Design review of a nanobody against a Kytococcus Sox C-terminal domain-containing protein

The target is the Sox C-terminal domain-containing protein from Kytococcus, possibly a single domain of it: MEQTQAPSLDHATILNDALLWSRITQRQFDQLLEQEVGPDAQVGVDLEAGQIQFASDSAEITGDLHLIGSVAPGPQSLLWAWANEMFADAPAARLSHELREFGEAHGVTELTSQEVPLSLDGQEVEAAVISAAHDAGTVAAKVTGTQPYFVSDAGNGTWVVTLISGITLPAPELSSLPALLEEAADSGLLTDHRRALYHLGVDGPWPATWSADGERVRFDDGEGQVEVQLDAQGRIDQIRSDLA

The starting nanobody, numbered sequentially along its chain, is: EVQLVESGGGLVQPGGSLRLSCAASGFTLGYSYMYWVRQAPGKGLEWVSEINGFGGSTKYPQSVRGRFTISRDNAKNTLYLQMNSLRPEDTAVYYCAKSKWGLFGPSGLDNITVRGQGTLVTVSS

Computed backbone of the complex, before any changes:
């Protein structure tokens, strides 16, 4: 008698599925800061109020802060906010508990482990810390549906991972998608291109239509379109655009 | 209501040491940038130490670097200033102070929203 198990969702798969939309939302966040605050923006966090502010002498924006976790070079690990004794009960840590609950519901052990060791992968520890912080922000944004993420050095090489809500990101333009797809494909970070494109269609603002054979997908903003052709290995091969 | 109550001041000889305490209530001390500031007789306020609200990163002006150490005990909601190698010019009223910023934010006296009543430190022969 043959037994089969359904494939489990794991952290690496969530990261793959989140990557494309995350890169778009992070670009739109950078654009928002540049447009509304300018190049000299300074960041401040009020943990009691659950707020994050980006400000210059003449302008500011304020959002709701969600503390997700931290990545520290000493222990070489990520500590989730829900597991951090100082912050676990703070209102700002609520979304980190949603990550734990998601991990429990879907069997994603990294989301249910209090402390997650870093994989250095040949990197210096400092670079691995930064990479892990961005990965955690990307995964947290996908799971909670809250974007953008914001990560930064807390002043001692420990990087803090947050999500921001209560701000309005500029709408992304479809014309930016071809370059984004080329960069993502070349990055080596996508492990399953077809899944990543599917999730862009689910999460993003452009309706996606798949060919019957699953080898092409078209993103349409009502005025133009971008079509992606996959190769025989399911990797992004050609990108064609007909943009207004 | 946010309150900060300093203690531990007193008279000490040059070269001596003193430890100040600041009991915080009405907020979680570990969430905020916390400061020690001082006011010498006839002078304005001077910042002497800062600890951030998350990783515990500390900063000091050159005048006290290497001699003063800010620390906190989150379980007791208490801030400390260890002052070593004290000099007559360290004579001042010392205040514990709270910023609205905790994780990131600009430094400096303009960001202080609450300060205590102070404790007097006199460094004299």
């Amino acid at each position: 008698m043959e037994q089969t198990q359904a494939p489990s969702l794991d952290h690496a798969t969530i990261l793959n599925d989140a990557l494309l939309w995350s890169r778009i939302t992070q670009r739109q966040f950078d654009q928002l800061l540049e447009q509304e605050v300018g190049p000299d923006a300074q960041v401040g966090v009020d943990l009691e109020a659950g707020q994050i502010q980006f400000a210059s002498d003449s302008a500011e924006i304020t959002g709701d802060l969600h503390l997700i976790g931290s990545v520290a070079p000493g222990p070489q690990s990520l500590l989730w906010a829900w597991a951090n004794e100082m912050f676990a009960d703070a209102p700002a840590a609520r979304l980190s508990h949603e990550l734990r609950e998601f991990g429990e519901a879907h069997g994603v052990t990294e989301l249910t482990s209090q402390e997650v060791p870093l994989s250095l992968d040949g990197q210096e520890v400092e670079a691995a810390v930064i990479s892990a912080a961005h990965d955690a922000g990307t995964v947290a944004a996908k799971v909670t549906g809250t974007q953008p993420y914001f990560v930064s050095d807390a002043g001692n090489g420990t990087w803090v991972v947050t999500l921001i809500s209560g701000i309005t990101l500029p709408a992304p333009e479809l014309s930016s998608l071809p370059a984004l797809l080329e960069e993502a494909a070349d990055s080596g970070l996508l492990t399953d291109h077809r899944r990543a494109l599917y999730h862009l269609g689910v999460d993003g603002p452009w309706p996606a239509t798949w060919s019957a054979d699953g080898e092409r997908v078209r993103f349409d903003d009502g005025e133009g379109q971008v079509e992606v052709q996959l190769d025989a290995q399911g990797r992004i091969d050609q990108i064609r655009s007909d943009l207004a | 209501e946010v309150q900060l109550v300093e203690s531990g001041g007193g008279l000490v000889q040059p070269g001596g040491s003193l430890r100040l305490s600041c009991a915080a209530s009405g907020f979680t001390l570990g969430y905020s940038y916390m400061y020690w500031v001082r006011q010498a007789p006839g002078k304005g306020l001077e910042w002497v130490s800062e600890i951030n609200g998350f990783g515990g990163s500390t900063k000091y002006p050159q005048s006290v670097r290497g001699r003063f150490t800010i620390s906190r005990d989150n379980a007791k909601n208490t801030l400390y200033l260890q002052m070593n190698s004290l000099r007559p010019e360290d004579t001042a009223v010392y205040y514990c102070a709270k910023s609205k910023w905790g994780l990131f934010g600009p430094s400096g006296l303009d960001n202080i929203t609450v300060r205590g009543q102070g404790t007097l430190v006199t460094v004299s022969s």

All structures here are computed, and each change in binding reflects how a structure prediction model rates the variant's interface, not a measurement.

Step 1 makes the binder mutations G53->S in CDR2 and G105->N in CDR3. G53 grazes target M86 and F87, while G105 shares a backbone hydrogen bond with target V43. The pair scores far below the starting design, which remains the parent sequence. The model cannot place the variant reliably. Either site may need glycine's small size or flexibility.

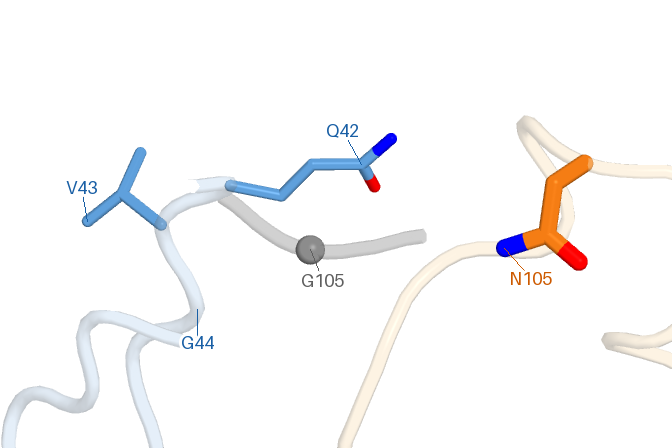
G105->N overlaid on the earlier pose near target Q42, V43 and G44, with the old residue gray, the new one orange and the target blue. Each close-up shows one of several predicted models, with close polar atoms joined by dashes; some don't hold up in repeat predictions, and the text doesn't count them.

Step 2 combines Y31->F in CDR1 with F54->Y in CDR2. Y31 lies against target L47, E48, F87 and A90 and hydrogen-bonds to the M86 backbone; F54 contacts target L67, S70, F87 and V160. The exchange is predicted to be harmless but no better, and is not kept. F31 retains the packing and rests against M86 without the hydrogen bond, while Y54 adds a bond to S70. Both sites seem to accept either ring, although a loss and a gain could be cancelling.

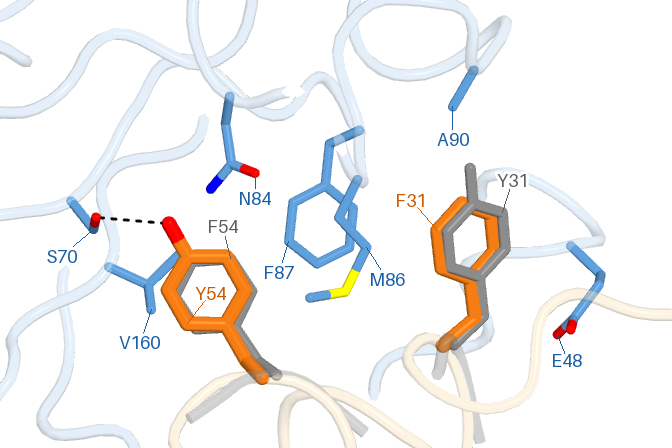
F54->Y and Y31->F among target E48, S70, N84, M86, F87, A90 and V160.

Step 3 pairs Y31->N with L103->I. Y31 spans the target patch around L47 and F87, and L103, in CDR3, touches target V45 and V160. Together the mutations are predicted to be very harmful and are dropped. No dependable complex emerges. Losing the ring or branching the side chain closer to the backbone could each spoil hydrophobic packing.

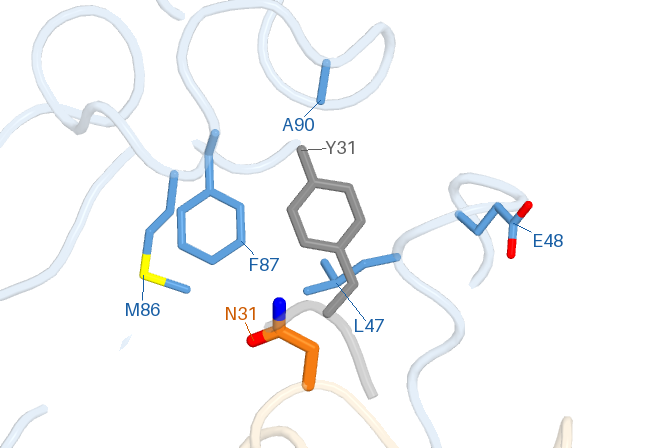
Y31->N beside target L47, E48, M86, F87 and A90.

Step 4 introduces S32->Y in CDR1 and G55->T in CDR2. S32 has no consistent target contact, and G55 only brushes target N156. This variant scores above the parent sequence and replaces it. Y32 lies along target D46 and E48, hydrogen-bonding to D46 and the E48 backbone, while T55 rests on N156. Binder T28 gains a bond to E48, though binder F104 and G105 lose their backbone bonds to the target. The larger side chains probably fill unused space, with tyrosine's hydroxyl suiting the acidic patch.

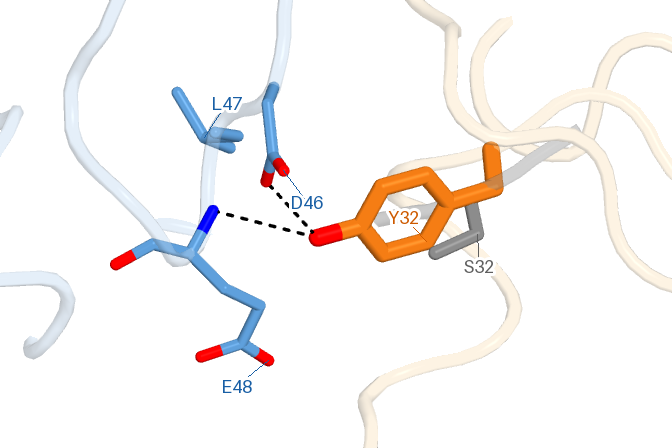
S32->Y with target D46, L47 and E48.

Step 5 tries G102->Y in CDR3, where the glycine backbone hydrogen-bonds to that of target V45. It scores far below the parent sequence and is discarded. The model finds no convincing placement, plausibly because a bulky ring cannot fit where the two backbones meet.

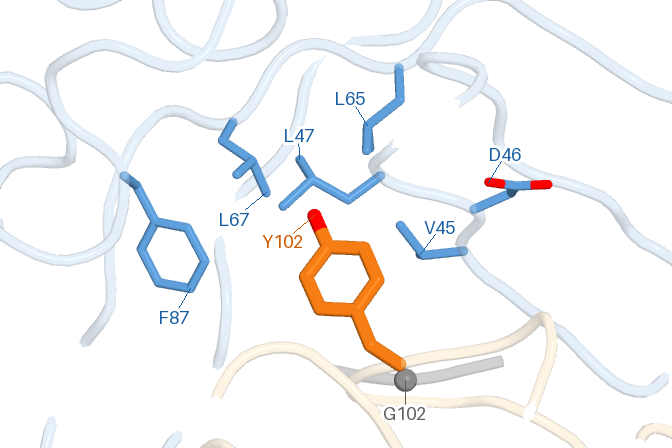
G102->Y near target V45, D46, L47, L65, L67 and F87.

Step 6 makes Y32->W and G102->D, changing the residue bonded to target D46 and E48 and the one paired with target V45. The combination is predicted to be strongly harmful, so the parent sequence stands. The binding geometry is uncertain. Aspartate may crowd the strand or repel D46, and tryptophan lacks tyrosine's hydroxyl, but their effects cannot be separated.

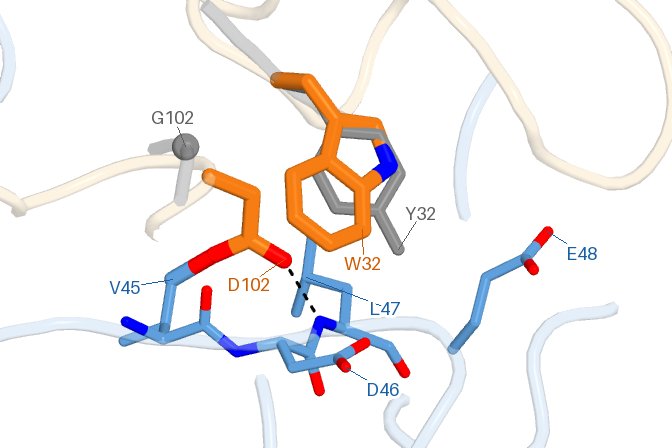
Y32->W and G102->D alongside target V45, D46, L47 and E48.

Step 7 applies Y32->S alone, at the ring lying on target D46 and E48. The reversion scores below the parent sequence, and Y32 stays. Serine makes no lasting contact and binder T28 loses a bond to E48, although binder F104 recovers its backbone bond to target V45. Because T55 is unchanged, this isolates a contribution from the tyrosine, probably through its longer reach.

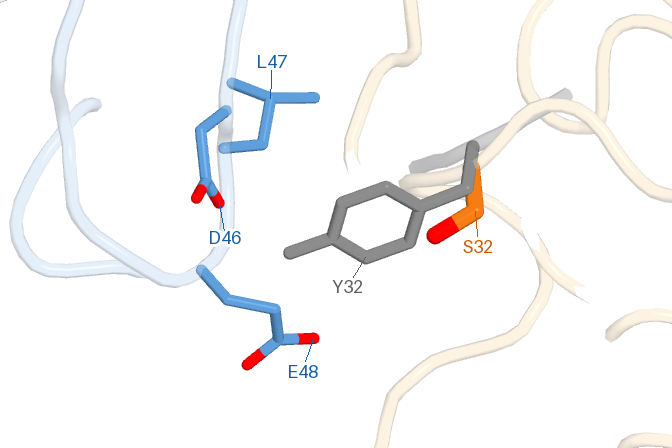
Y32->S next to target D46, L47 and E48.

Step 8 puts G30->R and Y31->K into CDR1. G30 skims target M86 and F87, while Y31 contacts both, along with target L47 and E48. The variant scores far below the parent sequence and is set aside. It has no reliable modelled position. Even with acidic residues nearby, flexible positive side chains seem a poor substitute for a glycine and a ring on this largely nonpolar patch.

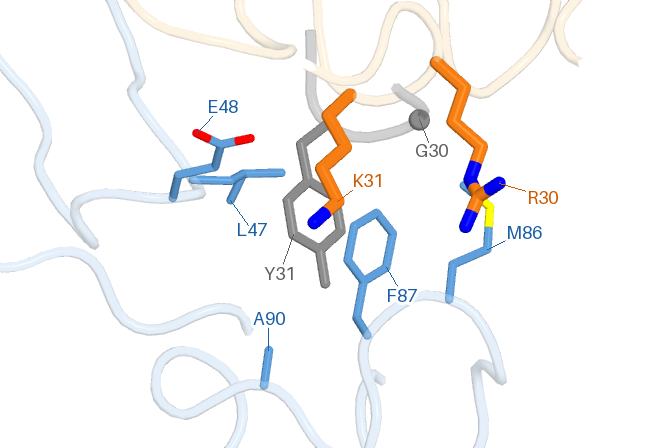
Y31->K and G30->R by target L47, E48, M86, F87 and A90.

Step 9 tests W101->M in CDR3, where tryptophan covers target G44, V45, D46 and Q53. This single mutation is predicted to be very harmful and is not retained. The model no longer settles on a complex. Methionine is also hydrophobic, so the broad, flat indole probably matters for covering the target's strands.

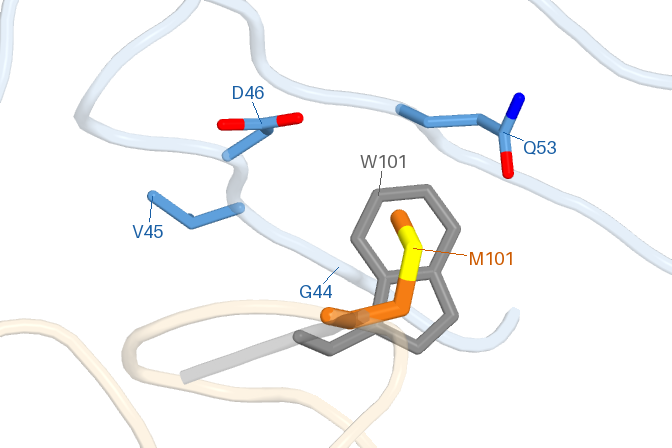
W101->M with target G44, V45, D46 and Q53.

Step 10 makes T113->D at a CDR3 position with no regular target contact. It is predicted to be helpful and joins the parent sequence. D113 makes no regular contact either, so the contacts do not explain the gain.

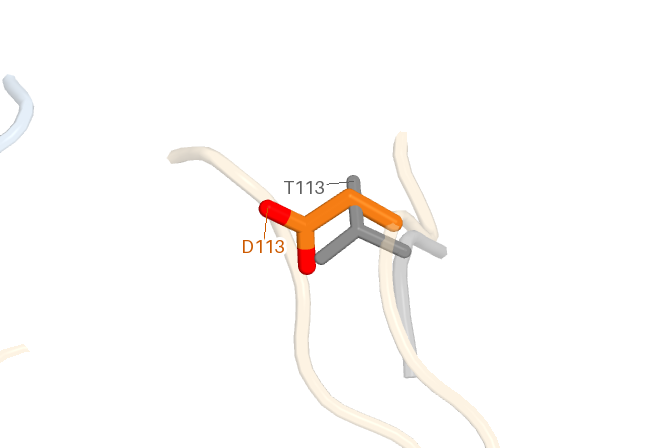
T113->D, with no target residue close enough to draw.

Step 11 brings F27->I to CDR1, where phenylalanine lightly touches target E48. The result scores below the parent sequence, which keeps F27. I27 has no stable contact, binder T28 loses both bonds to E48, and binder Y31 loses its packing against target M86. The ring may support the loop shape that positions its neighbours.

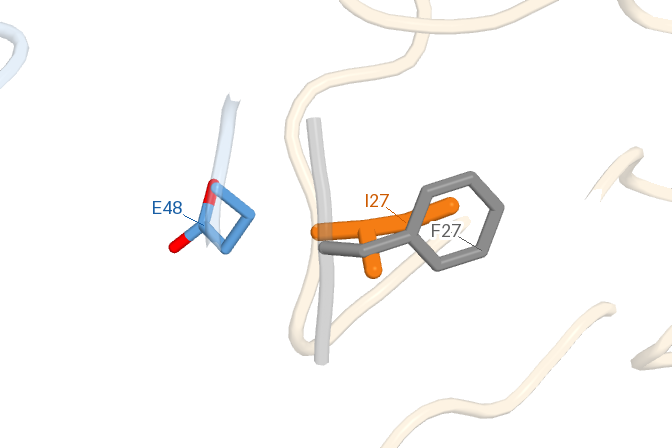
F27->I near target E48.

Step 12 changes the adjacent residue with T28->Y. Threonine bonds to target E48 through both backbone and side chain. The mutation is predicted to be harmful and is left out. Y28 keeps only the backbone bond, and binder Y31, S57 and L103 lose contacts elsewhere. Tyrosine probably holds its hydroxyl too far out to replace threonine's.

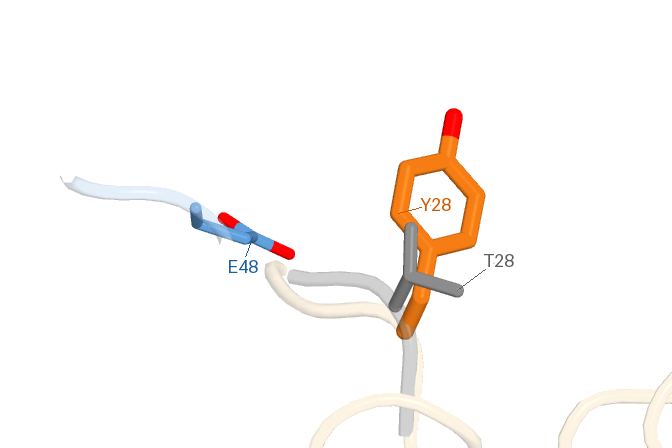
T28->Y beside target E48.

Step 13 combines the reversions Y32->S and T55->G. Y32 engages target D46 and E48, and T55 leans on target N156. The pair scores below the parent sequence and is not adopted. Neither small residue holds a contact, and hydrogen bonds from binder Y31 to target M86 and binder S57 to target N156 disappear. Losing Y32 could account for this, as in step 7, leaving T55's own value unresolved.

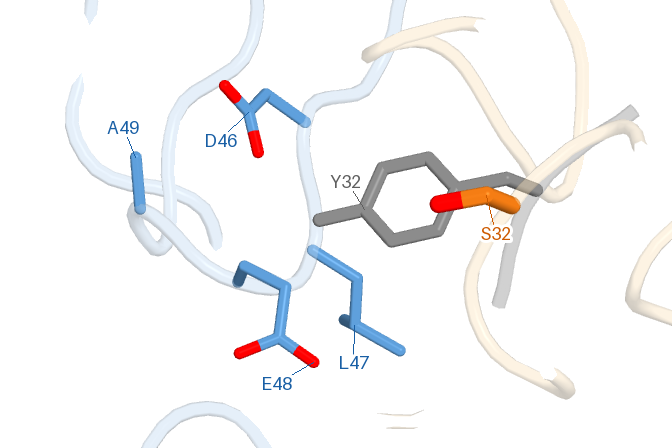
Y32->S with target D46, L47, E48 and A49.

Step 14 makes S57->I in CDR2 and P106->S in CDR3. S57 hydrogen-bonds to target N156, while P106 only grazes target Q42, V43 and G44. The pair is predicted to be helpful and is carried forward. I57 packs against target G155 and N156, and S106 bonds to the V43 backbone through both its backbone and its side chain. Binder F54 and T55 gain contact with target A154, while binder N52 loses its bond there. Serine offers a backbone NH that proline lacks, and isoleucine adds packing surface; either could explain the gain.

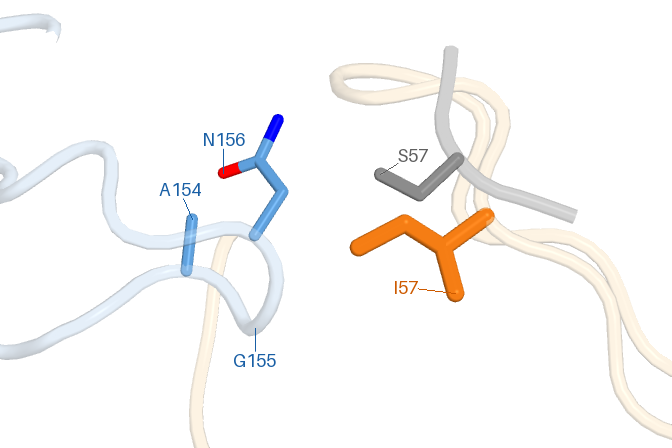
S57->I against target A154, G155 and N156.

The best design carries S32->Y, G55->T, S57->I, P106->S and T113->D. It scores far above the starting design and has a confidently predicted interface.

Its sequence is: EVQLVESGGGLVQPGGSLRLSCAASGFTLGYYYMYWVRQAPGKGLEWVSEINGFTGITKYPQSVRGRFTISRDNAKNTLYLQMNSLRPEDTAVYYCAKSKWGLFGSSGLDNIDVRGQGTLVTVSS

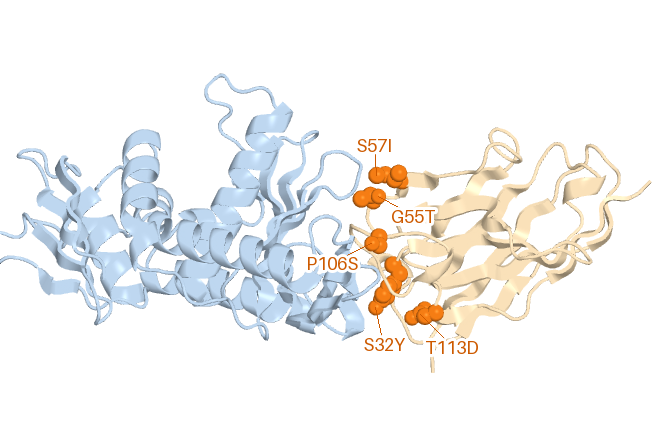
The whole final complex, with the target pale blue, the binder pale orange and side chains that differ from the start as orange spheres.

The predictions favor a CDR3 that runs along the target strand from V43 to D46. Binder G102 and S106 pair with its backbone, W101 covers it with a broad ring, and K100 forms a salt bridge with D46. Binder L103 and F104 supply hydrophobic bulk beside target V45, reaching target F87 and F150 respectively.

In CDR1, the favored arrangement is an aromatic residue at 31 against target L47, M86 and F87, tyrosine at 32 for target D46 and E48, and a short hydroxyl side chain at 28 for E48, with F27 as likely support. In CDR2, an aromatic residue at 54 sits against target F87, and T55 and I57 cover the target loop from A154 to N156, though neither is tested alone. D113 is favored for no evident structural reason.

The predictions argue against bulk at binder positions 102 and 28, and against removing the rings at 27, 32 or 101. Polar nonaromatic residues at 31, isoleucine at 103 and replacements for G30, G53 or G105 also look risky, but that evidence comes only from paired mutations.